Designing a minibinder against a Clostridia TIM barrel domain

An exposed protein strand poses a double chemical problem: its backbone needs hydrogen-bond partners, while its oily side chains need shelter from water. This site, on a xylose isomerase-like TIM barrel domain-containing protein from a Clostridia bacterium, also has charged groups nearby to accommodate.

Target sequence: MSTQFKLGINAGFAINRFPEPEVWLRIVGKELGLKYVQFVIDLLNPFLPKIVIDREVEKIKKNAVKYDIKIDTTFTGAFTRINHLMHPDNLQRKVWLGWFKRWFKISADLGARGSGGHFGENLLDHK

Starting binder, 65 residues: SKIETRILFLDVDDLDLPKDEKKEEIKEAFKKAFAQLGIKVTVTIDENGKMTITSDNPNVTIDTN

This is the structural model for those sequences.
């Protein structure tokens, strides 16, 4: 078994620094010379209005093509440390299921082959 | 041949951009990331700034293109 590594970067460096996809994708492709990005929820929350999400996804896809970058995977990070899908309140579980459905659609629209994240413990009274 | 392809993603939240030193930061980040996988690598940068990464493991190759 041989393993070939390709090199990429998590987009976390852009949080609170480079909000526009044209900028952070140019940094990755032109300044760092990398071809793969792991996109992060911090840069696009799925609960934003659909018009905002669609516009941002279009910007990311356009600039990824421009700089020859693949959005290979997506990552939810610390936002999902709380186990939202195991929340004791049924209404919250339903809302968060909708949130994950939106996130997976965003991930697929970006062309990602998968999505990962931290998923927290059960929120039931476990001290 | 049986080749597994993996993508190694850097996680460098404090990358100071733009700077002339950003390639050296990335070089050290990759050495650290591979070390966490138990893989020792040698990272070289030629006079044109092109980075090459090689492993001491004969079953590992790193594509820097």
């Amino acid at each position: 078994m041989s393993t070939q590594f390709k090199l990429g970067i998590n987009a976390g460096f852009a949080i609170n620094r480079f909000p526009e996809p044209e900028v952070w994708l140019r940094i990755v492709g032109k300044e760092l010379g990398l071809k793969y990005v792991q996109f992060v929820i911090d840069l696009l929350n799925p609960f934003l209005p659909k018009i905002v999400i669609d516009r941002e996804v279009e910007k990311i896809k356009k600039n990824a093509v421009k700089y020859d970058i693949k959005i290979d995977t997506t990552f939810t990070g610390a936002f999902t440390r709380i186990n939202h899908l195991m929340h004791p309140d049924n209404l919250q579980r339903k809302v968060w299921l909708g949130w994950f459905k939106r996130w997976f659609k965003i991930s697929a629209d970006l062309g990602a082959r998968g999505s990962g994240g931290h998923f927290g413990e059960n929120l039931l009274d476990h001290k | 041949s049986k080749i597994e392809t993996r993508i190694l993603f850097l996680d460098v939240d404090d990358l100071d951009l733009p700077k002339d030193e950003k390639k050296e930061e990335i070089k050290e980040a990759f050495k650290k990331a591979f070390a966490q996988l138990g893989i020792k690598v040698t990272v070289t940068i030629d006079e044109n700034g092109k980075m090459t990464i090689t492993s001491d493991n004969p079953n590992v190759t790193i594509d820097t293109n």

The binder's first strand pairs with the target backbone from Ser2 to Asn10, and its fourth strand pairs with target Thr3 and Phe5. Its helix covers target Phe5, Leu7, Leu32 and Leu34. All structures and outcomes here are computed, and none has been tested by experiment. Each variant mutates the running best, initially the starting binder, and is compared with it.

Would mutating Asp13 to Thr make the binder better?

Prediction: Probably not; it looks unchanged. This loop residue gives up a backbone hydrogen bond to target Arg17, and threonine only grazes target Gly12, Phe13 and Arg17. The bond appears dispensable, but Asp13 stays.

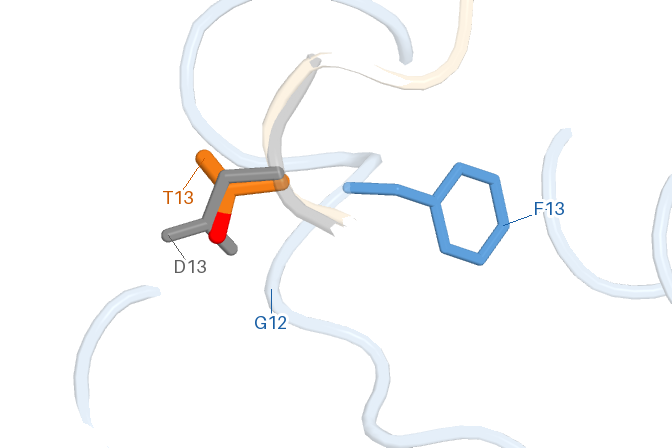
Asp13 to Thr, with the old side chain gray, the new one orange, and target Gly12 and Phe13 blue. In every panel, a dashed line is a polar contact in that particular model; a bond that most other predictions lack is treated as absent in the text.

Is the Leu17 to Phe variant the better binder?

Prediction: No, comparable. In this loop, leucine skims target Arg17 and Phe18, whereas the larger ring settles against target Phe13, Phe18, Ile27 and Leu32. The contacts do not explain why this extra packing brings no gain.

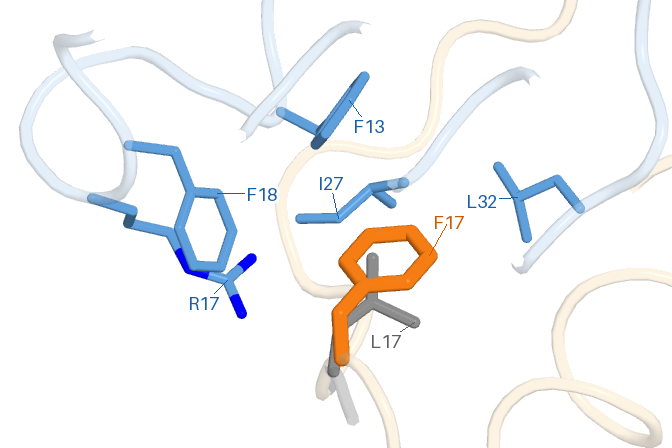
Leu17 to Phe, with target Phe13, Arg17, Phe18, Ile27 and Leu32.

Is it true, as a colleague thinks, that combining Lys2 to Tyr with Leu10 to Gln weakens binding?

Prediction: Yes, greatly, and the binder cannot be placed reliably. Previously, loop residue Lys2 pairs with the backbone of target Ser2, while Leu10, in the first strand, pairs with target Gly8 and Asn10 and rests on target Ile9. Polar glutamine may suit that oily neighbour poorly, but either mutation could be responsible.

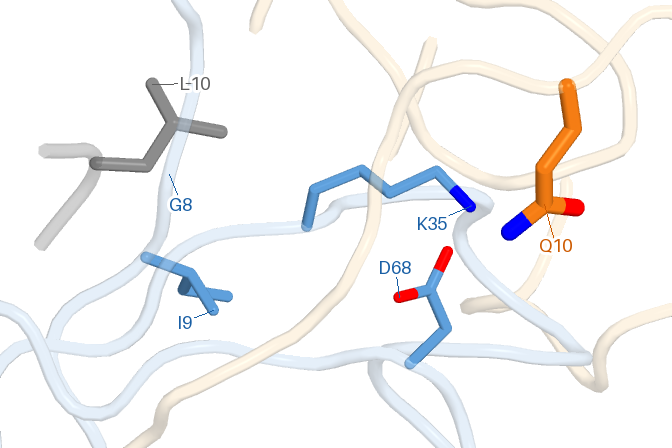
Leu10 to Gln, with target Gly8, Ile9, Lys35 and Asp68.

Would Lys22 to His improve the binder?

Prediction: Probably not; it looks about the same. From the helix, lysine forms a salt bridge with target Glu31 and leans on target Leu32. The shorter, mostly neutral histidine holds neither, which suggests that lysine's contacts contribute little.

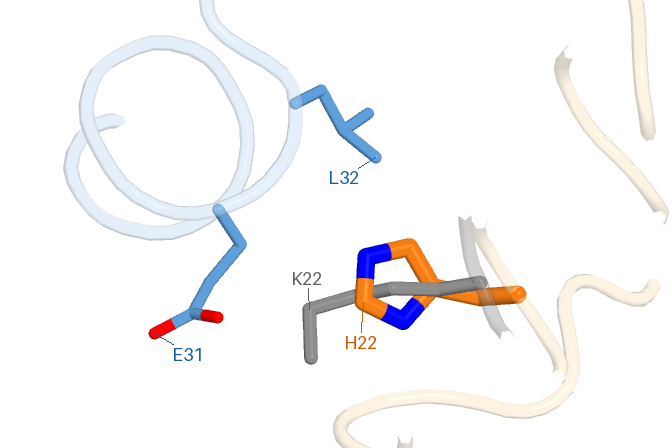
Lys22 to His, with target Glu31 and Leu32.

Is the Ile39 to Thr variant predicted to be the better binder?

Prediction: Yes, better, and it becomes the running best. This loop position loses its contact with target Phe5, while elsewhere binder Asp16 comes to rest on target Phe18. The benefit may be indirect, since the local contacts do not explain it.

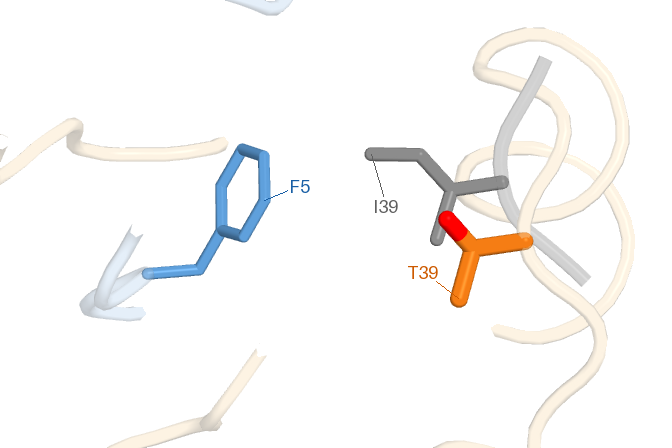
Ile39 to Thr, with target Phe5.

A colleague expects Arg6 to Leu to bind more poorly than the running best. Does it?

Prediction: No, binding is comparable, so Arg6 stays. Both residues lie against target Thr3 and Phe5 and pair with the backbone of target Gln4 and Lys6, so this strand position seems not to need a charge. Binder Val12 gains a backbone hydrogen bond with target Phe13, without evident benefit.

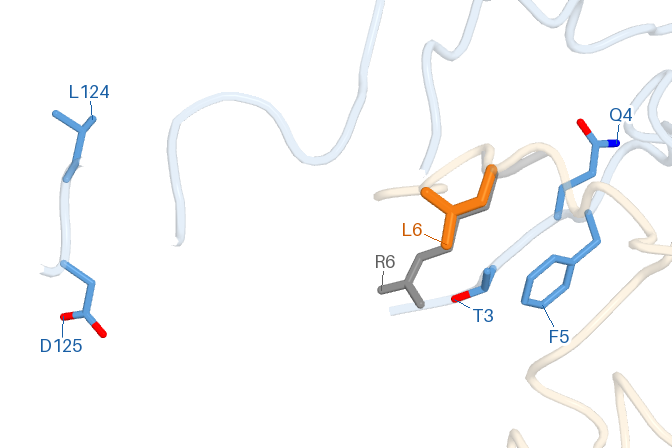
Arg6 to Leu, with target Thr3, Gln4 and Phe5.

Would Leu37 to Phe make the binder better?

Prediction: Probably not; it looks worse. Either helix residue touches target Phe5, and binder Leu8 now does too. The contacts leave the decline unexplained, though a bulkier ring may fit awkwardly here.

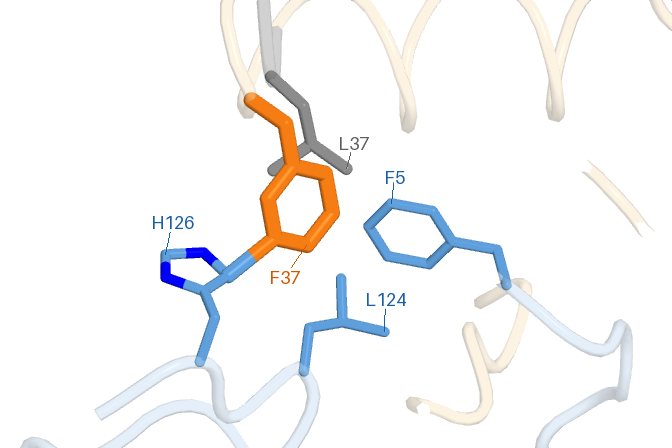
Leu37 to Phe, with target Phe5, Leu124 and His126.

Is the Ser1 to Phe variant the better binder here?

Prediction: No, far worse. The terminal serine only brushes target Met1, yet with phenylalanine no dependable bound arrangement emerges. So slight a contact cannot account for so large a drop.

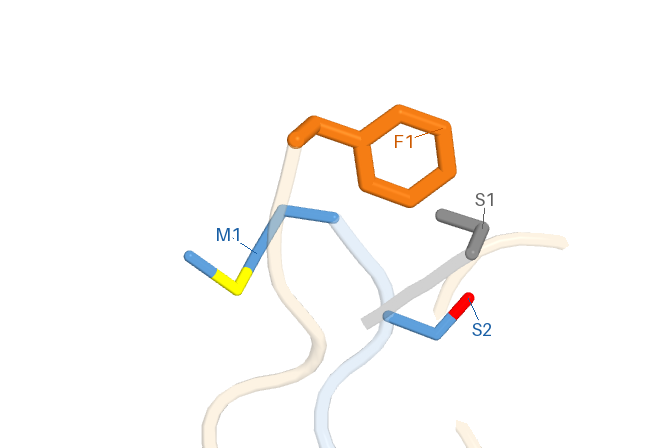
Ser1 to Phe, with target Met1 and Ser2.

Does Pro18 to Ile weaken binding, as a colleague suspects?

Prediction: Yes, it does. Proline has no lasting target contact, whereas isoleucine reaches target Phe18, and binder Val12 and Leu17 gain packing on target Ile9 and Phe13, respectively. However, binder Asp14 loses its packing and salt bridge with target Arg17, and binder Leu15 leaves target Phe13. Proline's rigidity may hold this loop in a more useful shape.

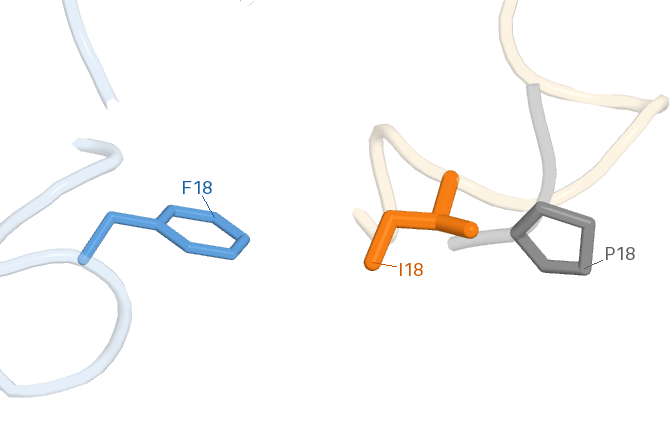
Pro18 to Ile, with target Phe18.

Would Phe34 to Met improve the binder?

Prediction: Probably not; it looks far worse. From the helix, phenylalanine covers target Phe5 and Leu7; with methionine, the binder's placement becomes uncertain. Both are hydrophobic, so the ring's size and shape probably matter.

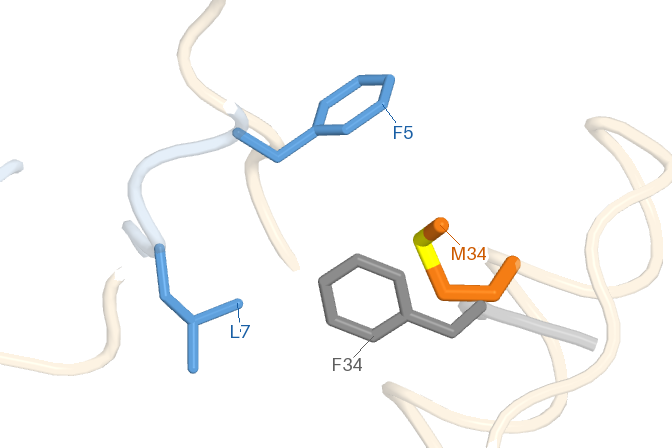
Phe34 to Met, with target Phe5 and Leu7.

Is the variant combining Lys22 to Arg with Met51 to Leu the better binder?

Prediction: Yes, better, and both mutations carry forward. Arginine keeps the salt bridge to target Glu31 and adds packing on target Ile27. In the third strand, methionine's faint touch on target Leu32 gives way to leucine lying against target Leu7. Binder Val12 also gains a backbone hydrogen bond with target Phe13. Fuller hydrophobic cover may help, but neither mutation can be credited alone.

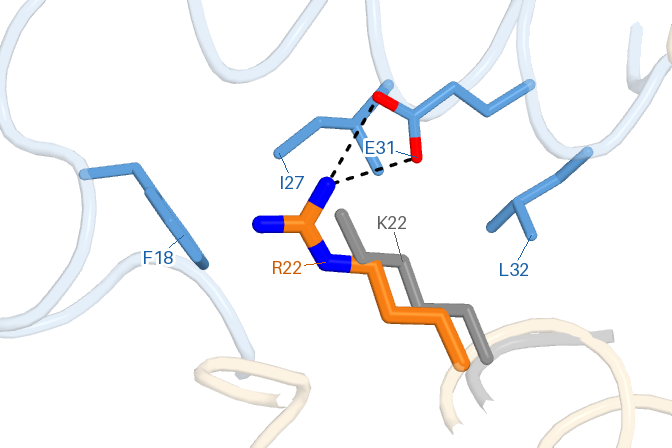
Lys22 to Arg, with target Phe18, Ile27, Glu31 and Leu32.

Is a colleague right that Lys23 to Arg binds more poorly than the running best?

Prediction: No, it binds more strongly and is kept. Lysine scarcely reaches target Glu31 from the helix, whereas the longer arginine hydrogen-bonds to that residue's backbone. Binder Arg22 also closes onto target Glu31, and binder Leu51 onto target Gly33 and Leu34, suggesting a snugger fit around the target helix's end.

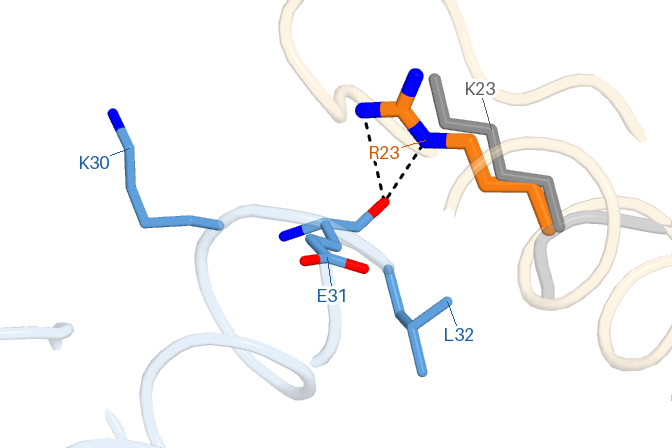
Lys23 to Arg, with target Lys30, Glu31 and Leu32.

Would Asp11 to Pro make the binder better?

Prediction: Probably not; it looks far worse. The loop aspartate grazes target Asn10 and Asp125, and proline only the former. Binder Val12 gains packing on target Ile9, but binder Asp16 leaves target Phe18, and binder Leu51 leaves target Gly33 and Leu34. Proline's restricted backbone may distort the exit from the first strand.

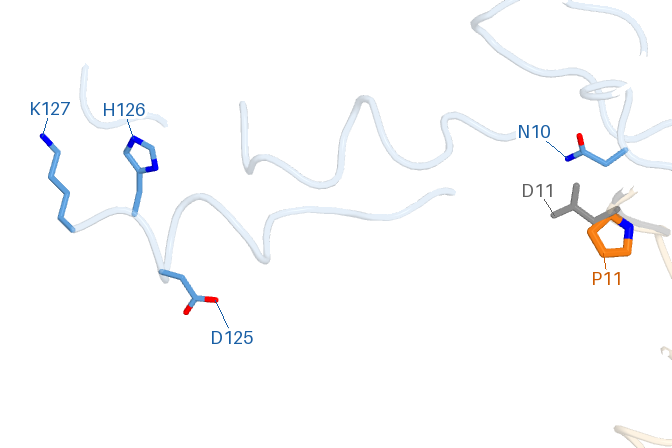
Asp11 to Pro, with target Asn10 and Asp125.

Is the Glu25 to Ile variant predicted to be the better binder?

Prediction: Yes, better, and it becomes the running best. Neither helix residue keeps contact with the target, although binder Asp63 gains a salt bridge with target Lys6. The effect is presumably indirect, perhaps through the binder's own fold.

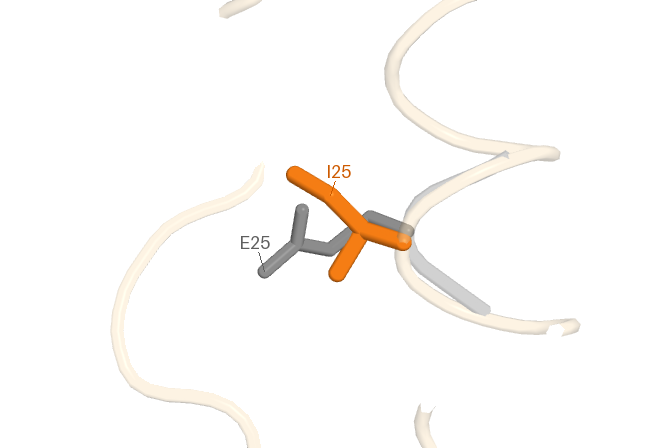
Glu25 to Ile, with no target residue near enough to draw.

A colleague thinks Asp16 to Leu weakens binding. Is that so?

Prediction: No, binding is comparable, and Asp16 stays. Both loop residues lie against target Arg17 and Phe18, so a negative charge seems unnecessary despite the nearby arginine.

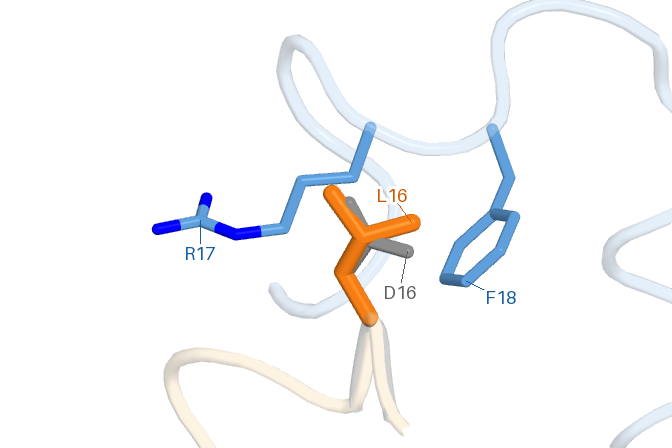
Asp16 to Leu, with target Arg17 and Phe18.

Would Ile53 to Thr improve the binder?

Prediction: Probably not; it looks unchanged. Isoleucine in the third strand presses on target Leu7, which the smaller, polar threonine hardly reaches. Binder Leu51 also loses its packing on target Leu7 and Leu34, so some loosening here appears tolerable.

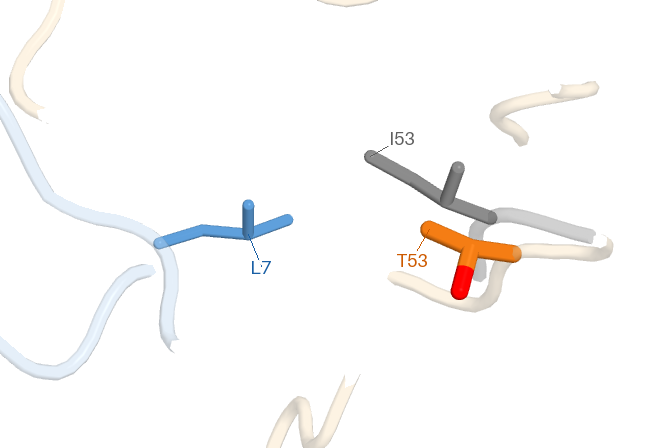
Ile53 to Thr, with target Leu7.

The overall best design carries Lys22 to Arg, Lys23 to Arg, Glu25 to Ile, Ile39 to Thr and Met51 to Leu. It is predicted to be far better than the start, with a confidently modelled interface.

Final sequence: SKIETRILFLDVDDLDLPKDERREIIKEAFKKAFAQLGTKVTVTIDENGKLTITSDNPNVTIDTN

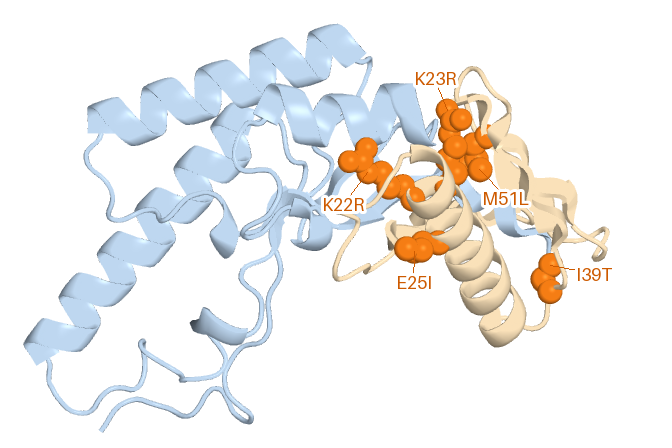
The final complex, with the target pale blue, the binder pale orange and the mutated side chains as orange spheres.

The predictions favor a binder that pairs its first and fourth strands with the target's N-terminal backbone and covers the neighbouring side chains. Binder Ile7 and Phe9 supply hydrophobic bulk against target Tyr36, while binder Phe30, Phe34, Leu37 and Leu51 cover the patch of target Phe5, Leu7 and Leu34. An aromatic ring is preferred to methionine at binder position 34, but leucine to a ring at 37.

Near target Glu31, the predictions favor arginine at binder position 23, along with Arg22 and Leu51 as a pair. They also favor binder Ile25 and Thr39, which lack steady target contacts. They disfavor phenylalanine at the binder's first position, Tyr2 combined with Gln10, and loop mutations that introduce proline at 11 or exchange it for isoleucine at 18.